# Nanobody designs against a Bacteroidota four helix bundle protein

The target is a four helix bundle protein from Bacteroidota: MSGKIERFEDLTCWQSARDLVKLVFIHSRQGELSHDWDMRSQLKRAALSSQNNIAEGFCRYYKNEFIRFLDIAQSSVGEIQSMCYNLEDLDYLPVEAIEEIRSKATETRSRTLGLIRYLSTGRKTSENNPNA

The starting nanobody, numbered sequentially along its chain: EVQLVESGGGVVQPGGSLRLSCVASRISVSTNTMAWYRQTPGNQRDWLATIRPDGITKYADSVKGRFTVSRDNAKNTVYLQMNSLRPEDTALYYCRDITRNYWGQGTLVTVSS

Computed backbone of the complex, before any changes:
Amino acid sequence: MSGKIERFEDLTCWQSARDLVKLVFIHSRQGELSHDWDMRSQLKRAALSSQNNIAEGFCRYYKNEFIRFLDIAQSSVGEIQSMCYNLEDLDYLPVEAIEEIRSKATETRSRTLGLIRYLSTGRKTSENNPNA
Amino acid sequence: EVQLVESGGGVVQPGGSLRLSCVASRISVSTNTMAWYRQTPGNQRDWLATIRPDGITKYADSVKGRFTVSRDNAKNTVYLQMNSLRPEDTALYYCRDITRNYWGQGTLVTVSS
């Protein structure tokens, strides 16, 4: 995480999740993916879930609830990582587009897991105090 | 800020070879997905090759078998080995960090007799 964390927009995992949402929505309009309503819907839902669970978790008072929402967020990104194999197998998008989604998903999940680990180690900051 | 600096471009005869280099700063080529692109005048940038952190490589059909992407983590550098070059490979070649969406300035490759 960079800089001072006062709001969920300051979290690098949220910023990465926002970028992932953008990539998923843009690429869902192209290729054979644009014709598969079910796959398109599942990708979009998983991307939004990751972004929104990070924000919702941050808004919780208790650290353990924040961790729980971050866990939901990172697992939602895992769904996107899994579906990238289906996008490849079905030639649903150009290879470049799939790699953009995959690499942003990997970054998003990594940053979210890093925040979970940070919160789980009990580090003392005013932003991470359980009574704050 | 992230910088990507390509080098190794030049003039080569058809059938020849060149190795392009992309030296990265402020990011690690070992933890980001790196890619090579090329652009001819009046056209979009074409994706050529990608190397993931886990070492998996992917290639566009137009260069598969002729181009090889690799990296040297100690030098924080990504390479594109280009063999059996053809006049249609003449282009400005770009390095890209796909993960963070950073681009280099490009290096010119000219294939002519």

None of these binders has been made or tested, and all structures and binding effects are predictions.

## P53E and T99P

With P53E in CDR2 and T99P in CDR3, predicted binding is about the same. Pro53 has no steady contact, whereas Glu53 forms a salt bridge with the target's Arg102. Pro99 keeps threonine's backbone hydrogen bond to target Lys104 and its packing on Glu107. Both Pro99 and the binder's Thr33 now also pack on target Ser103. However, binder Arg52 loses its salt bridge to target Glu99, which may cancel the gains. The starting design remains the running best.

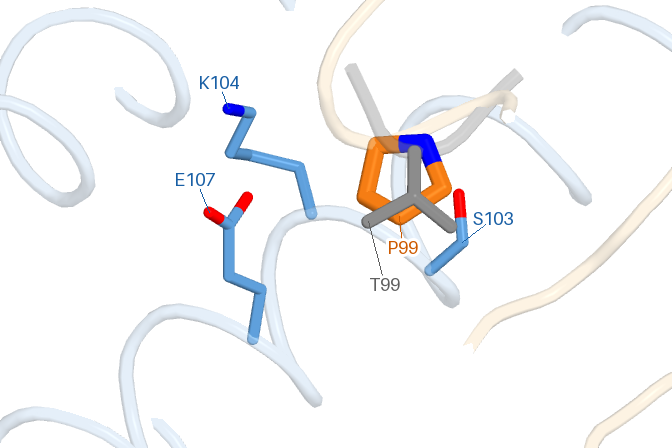
T99P beside target Ser103, Lys104 and Glu107, with the old side chain gray, the new one orange and target residues blue. In every panel, a dashed line is a polar contact in that particular model; the discussion ignores those that don't recur across predictions.

## I56V, K58R and R100L

This candidate, with I56V and K58R in CDR2 and R100L in CDR3, is a poorer predicted binder. Neither residue at position 56 touches the target steadily, and Arg58 repeats lysine's salt bridge to target Glu88 and packing on Val95. Arg100 has a salt bridge with target Glu107, though it sits near the like-charged Arg111; leucine only grazes Glu107. Losing that polar contact is the likeliest cost, even as binder Thr99 gains packing on target Ser103. The changes are dropped.

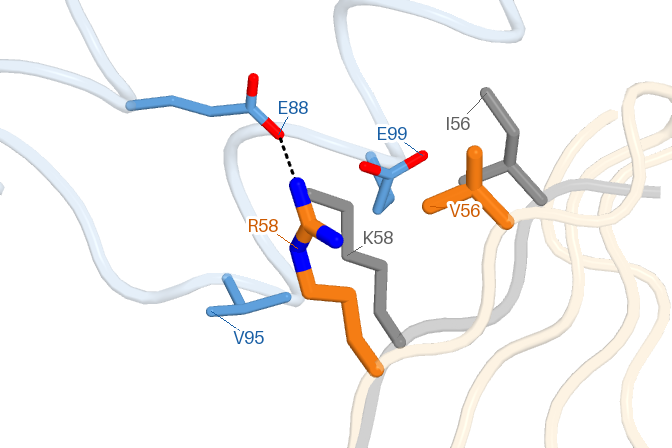
K58R and I56V, with target Glu88, Val95 and Glu99.

## T50N, K58R and R100Q

Predicted binding is stronger when T50N and K58R in CDR2 join R100Q in CDR3. Thr50 hardly reaches the target's Glu99, but Asn50 packs against it and hydrogen-bonds to it. Arg58 keeps the bridge to target Glu88 and extends its packing from Val95 to Glu99. Gln100 trades the salt bridge with target Glu107 for a hydrogen bond, staying polar without placing a positive charge near Arg111. Any of these could contribute, and all three enter the running best.

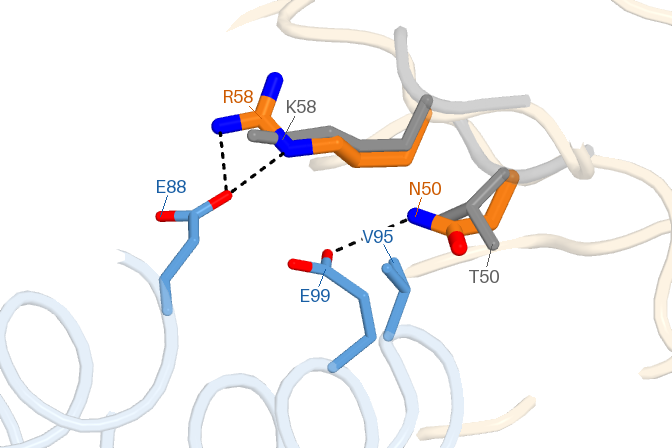
K58R and T50N near target Glu88, Val95 and Glu99.

## I98M and T99P

The CDR3 changes I98M and T99P make a better predicted binder. Ile98 packs only on the target's Glu100, while the longer, flexible methionine also reaches Glu99 and Ser103. Pro99 replaces threonine's hydrogen bond to target Ser103 with packing and keeps the contacts with Lys104 and Glu107. Binder Gln100 shifts its hydrogen bond from target Glu107 to Arg111, and binder Arg96 loses its bridge to target Glu96. Broader packing, perhaps with a stiffer loop, may outweigh that loss. This becomes the running best.

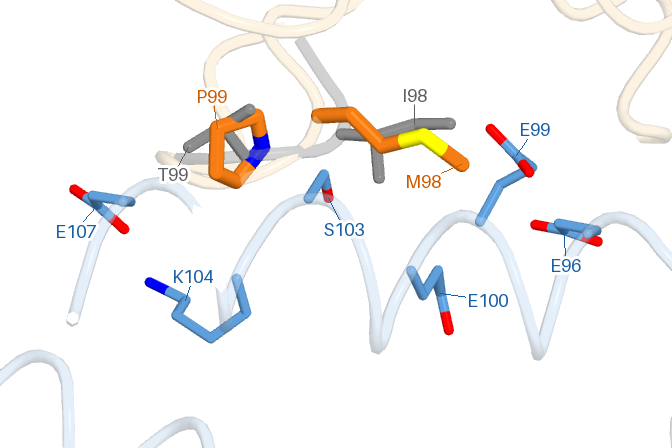
T99P and I98M along the target stretch from Glu96 to Glu107.

## N50S, R52M and P99D

Combining N50S and R52M in CDR2 with P99D in CDR3 leaves predicted binding far weaker. The candidate has no reliable pose, so explanations rest on the old contacts. Binder Asn50 and Arg52 both engage the target's Glu99; serine is shorter, and methionine cannot form a salt bridge. Aspartate might also be repelled by target Glu107, where proline packs. None of the changes is kept.

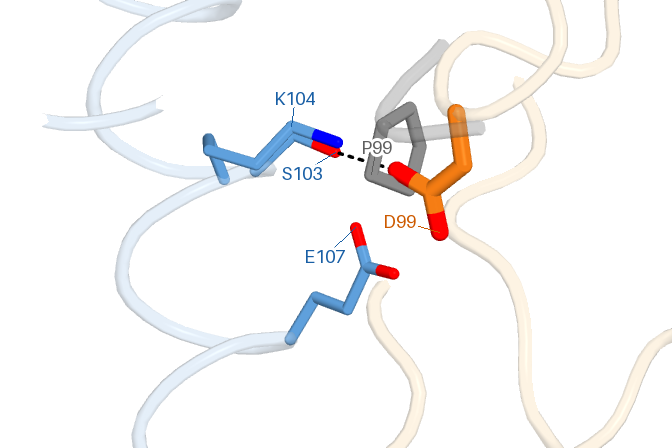
P99D, with target Ser103, Lys104 and Glu107.

## N50D, R52Q and R58N

N50D, R52Q and R58N, all in CDR2, give a much poorer predicted binder with no dependable placement. They remove the arginines that pair with the target's Glu99 and Glu88, and put an acid where Asn50 hydrogen-bonds to Glu99. The shift toward negative charge plausibly clashes with this acidic surface. The running best stands.

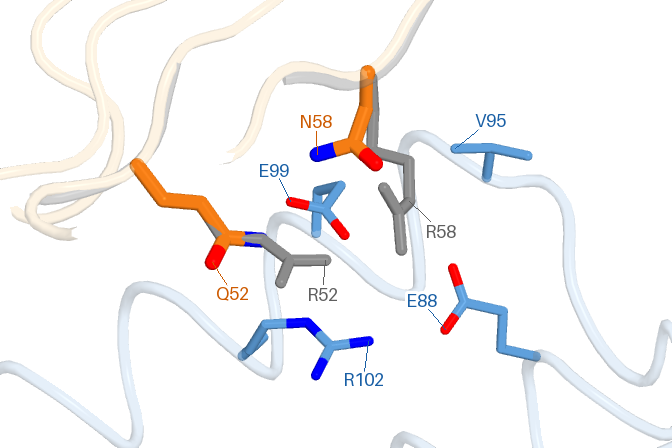
R58N and R52Q overlaid on the earlier pose, with target Glu88, Val95, Glu99 and Arg102.

## R52K, R96I and P99I

Predicted binding is far weaker with R52K in CDR2 and R96I and P99I in CDR3, and the pose is uncertain. Lysine retains the charge with which Arg52 meets the target's Glu99, but has less reach. Ile96 cannot replace arginine's bridge to target Glu100, and Ile99 lacks the ring that packs on Ser103 and Glu107. These possible costs cannot be separated, and the candidate is set aside.

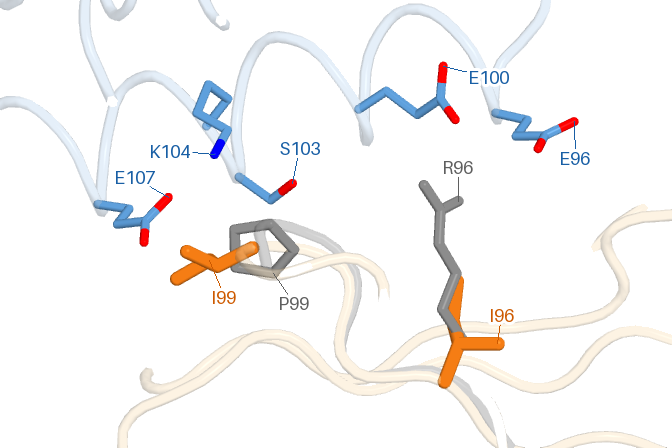
P99I and R96I placed on the earlier pose, near target Glu100, Ser103, Lys104 and Glu107.

## T33I, N50L and R52S

A candidate carrying T33I in CDR1 and N50L and R52S in CDR2 is a far poorer predicted binder, with no trustworthy pose. Thr33 only brushes the target's Ser103, so little direct contact is at stake there. Leucine cannot supply Asn50's hydrogen bond to target Glu99, nor serine Arg52's salt bridge, which probably leaves that carboxylate poorly partnered. Nothing carries forward.

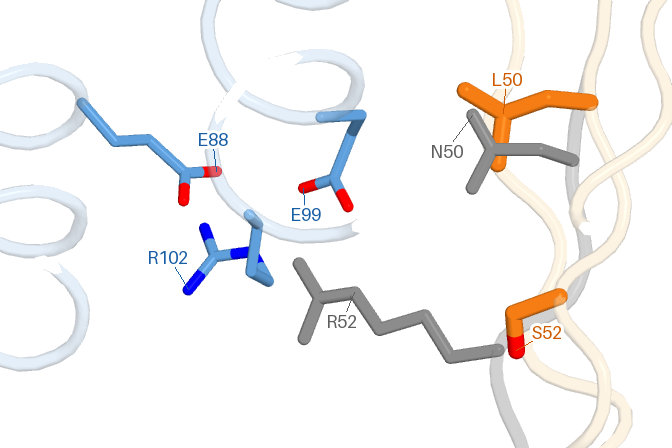
R52S and N50L, with target Glu88, Glu99 and Arg102.

## M98I, P99T and Q100G

With M98I, P99T and Q100G in CDR3, predicted binding is weaker. Ile98 packs on the target's Glu100 alone, giving up methionine's reach to Glu99 and Ser103. Thr99 hydrogen-bonds to target Ser103 and retains the Lys104 and Glu107 contacts. Gly100 loses glutamine's bond to target Arg111 and makes no lasting contact. Binder Arg96 regains its bridge to target Glu96, apparently too little to compensate. The running best is unchanged.

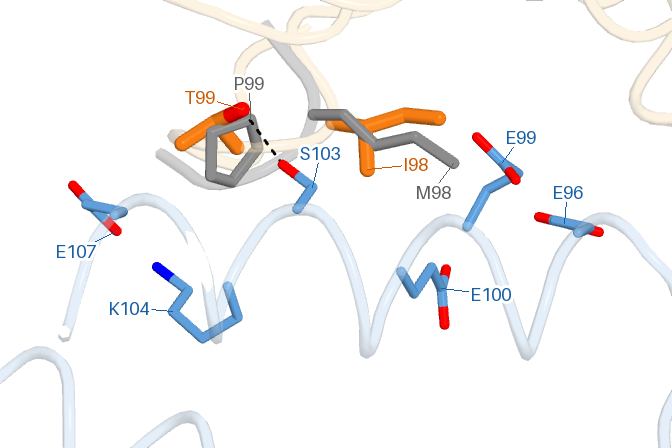
P99T and M98I beside the target stretch from Glu96 to Glu107.

## R52N, R96S and M98A

R52N in CDR2, together with R96S and M98A in CDR3, makes predicted binding much weaker. No convincing pose emerges. Short, neutral residues replace the arginines that bridge to the target's Glu99 and Glu100, and alanine offers little of methionine's packing over those same residues. The center of the interface probably loses both charge pairing and fit, and the changes are discarded.

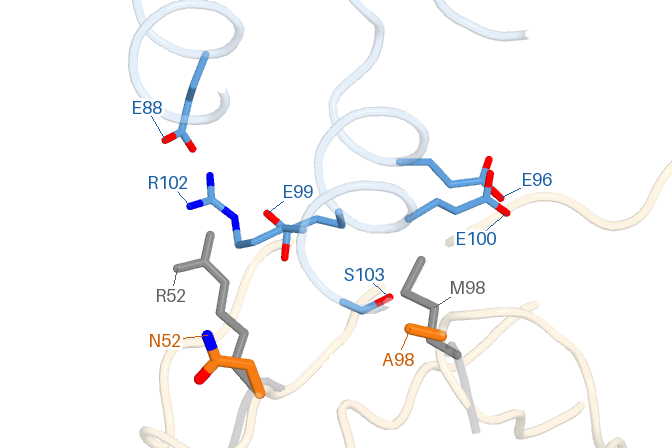
R52N and M98A superimposed on the earlier pose, with target residues including Glu99, Glu100 and Arg102.

## R58Q, R96K and P99V

The combination of R58Q in CDR2 with R96K and P99V in CDR3 is a much poorer predicted binder whose placement is unresolved. Glutamine cannot reproduce Arg58's salt bridge to the target's Glu88. Lys96 stays positive but may not meet target Glu100 as arginine does, and Val99 gives up proline's backbone constraint. The running best is retained, though this shows that leaving binder Arg52 intact is not enough.

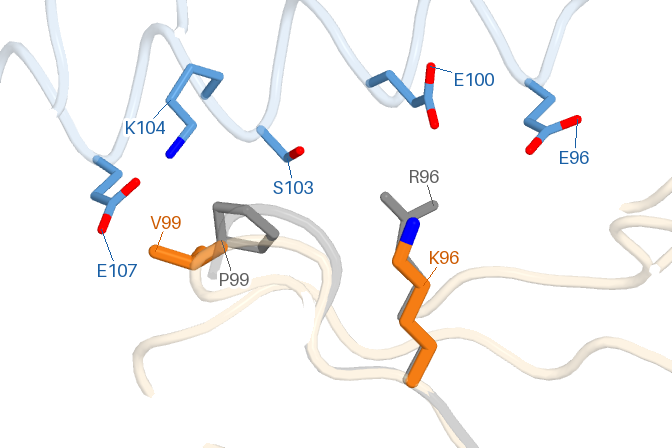
P99V and R96K laid over the earlier pose, near target Glu100, Ser103, Lys104 and Glu107.

## P99T and Q100N

Predicted binding is weaker after P99T and Q100N in CDR3. Thr99 exchanges proline's packing on the target's Ser103 for side-chain and backbone hydrogen bonds, while holding on to Lys104 and Glu107. Asn100, one carbon shorter than glutamine, loses the bond to target Arg111 and barely meets it or Glu107. Reach at position 100, or rigidity at 99, seems to matter more than the added bonds. Neither change is adopted.

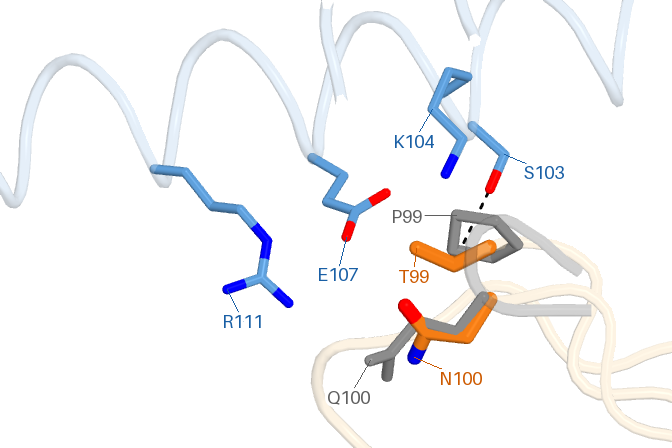
P99T and Q100N, with target Ser103, Lys104, Glu107 and Arg111.

## M98L, P99T and Q100T

M98L, P99T and Q100T in CDR3 yield a far poorer predicted binder. Leu98 only skims the target's Glu99, Glu100 and Ser103, where methionine packs. Thr100 loses the bond to target Arg111 and just grazes Lys104 and Glu107. Thr99 makes the same contacts as in the previous candidate, so the larger drop probably comes from leucine's branched shape, from Thr100, or from both. The running best stays.

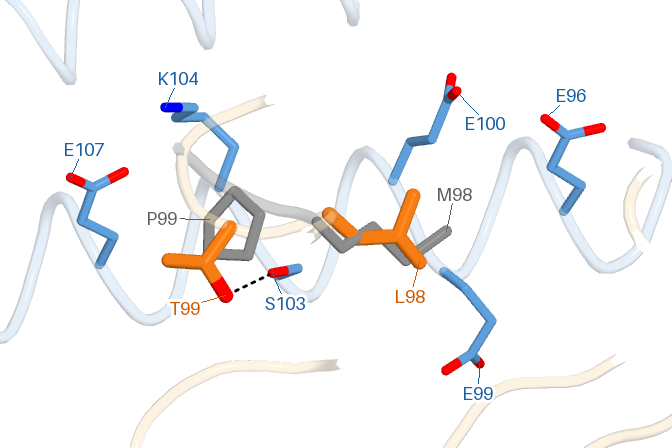
P99T and M98L against the target stretch from Glu96 to Glu107.

## T33P, R52F and R58W

With T33P in CDR1 and R52F and R58W in CDR2, predicted binding is far weaker and the pose is unreliable. Aromatic rings offer packing surface but cannot replace the arginines' salt bridges to the target's Glu99 and Glu88. Proline might also distort the binder where Thr33 lightly touches target Ser103. These changes are left behind.

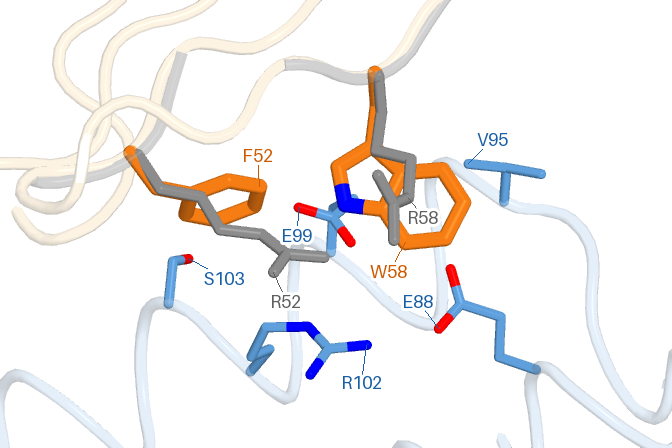
R58W and R52F set on the earlier pose, with target Glu88, Val95, Glu99, Arg102 and Ser103.

## N50A, R52W and R96G

This candidate pairs N50A and R52W in CDR2 with R96G in CDR3, and is a much poorer predicted binder. It has no well-defined pose. The changes remove the hydrogen bond and salt bridge to the target's Glu99, along with the bridge to Glu100, a loss that tryptophan's bulk seems unable to offset. The running best carries on.

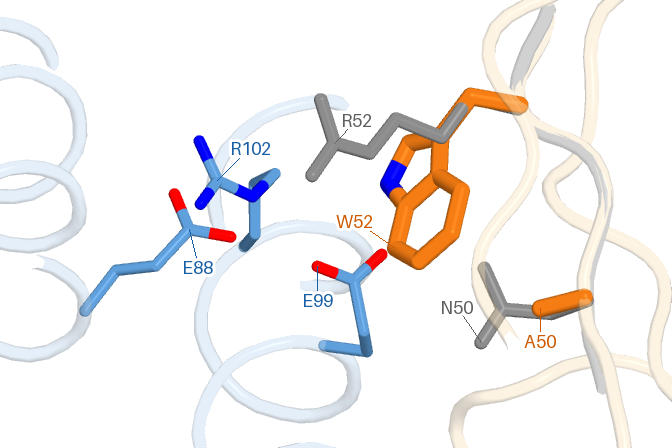
R52W and N50A mapped onto the earlier pose, with target Glu88, Glu99 and Arg102.

## T31I, N32S and P53E

T31I and N32S in CDR1, with P53E in CDR2, make predicted binding stronger. Positions 31 and 32 have no steady target contact before or after, so contacts cannot explain any part they play. Unlike proline, Glu53 forms a salt bridge with the target's Arg102, and binder Thr33 gains a hydrogen bond to the same residue. The acid may ease the repulsion between Arg102 and binder Arg52. P53E brought no net gain in the first candidate, so its value may depend on the accompanying changes. All three are kept.

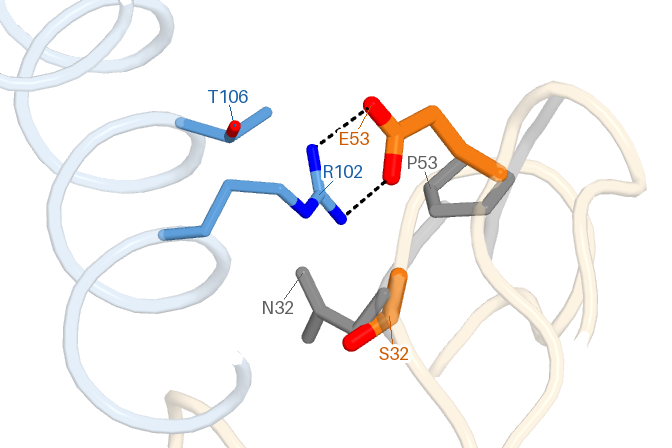
P53E and N32S, with target Arg102 and Thr106.

## What this target wants from a binder

That candidate is the best overall, with a confidently modelled interface and far stronger predicted binding than the start. It carries T31I, N32S, T50N, P53E, K58R, I98M, T99P and R100Q.

Its sequence: EVQLVESGGGVVQPGGSLRLSCVASRISVSISTMAWYRQTPGNQRDWLANIREDGITRYADSVKGRFTVSRDNAKNTVYLQMNSLRPEDTALYYCRDMPQNYWGQGTLVTVSS

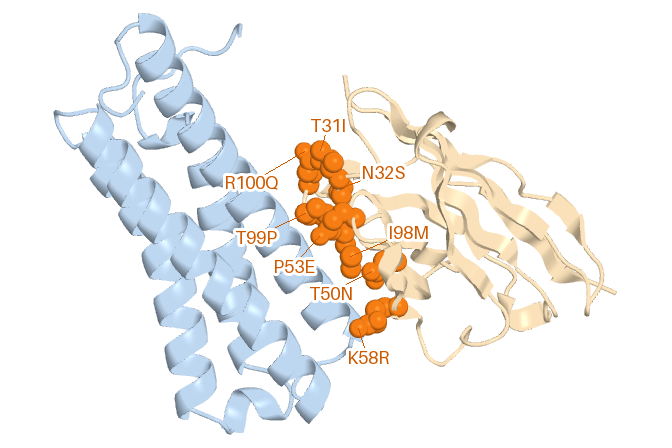
The final complex, with the target pale blue, the binder pale orange and side chains that differ from the start as orange spheres.

The predictions favor long, positive side chains over the acidic part of this helical surface. Binder Arg58, Arg52 and Arg96 pair with target Glu88, Glu99 and Glu100 respectively, and Asn50 adds a hydrogen bond to Glu99. In the framework, Tyr37 hydrogen-bonds to target Glu96 and Trp47 packs on Val95 and Glu96, though neither is varied.

Around the target's basic residues, the preference shifts to acidic or neutral polar partners: Glu53 and Thr33 for Arg102, and Gln100 for Arg111. In CDR3, the predictions favor a flexible methionine at 98 lying over target Glu99 and Glu100, followed by a proline that packs on Ser103 and Glu107 and keeps the backbone bond to Lys104.

They argue against short or nonpolar residues at binder position 100, branched replacements for Met98, and above all the loss of the three arginines. Every candidate that replaces Arg52, Arg58 or Arg96 is a far poorer predicted binder, even when lysine is used at 52 or 96. Because changes always come in groups, these preferences describe a pattern and do not establish the worth of any single residue.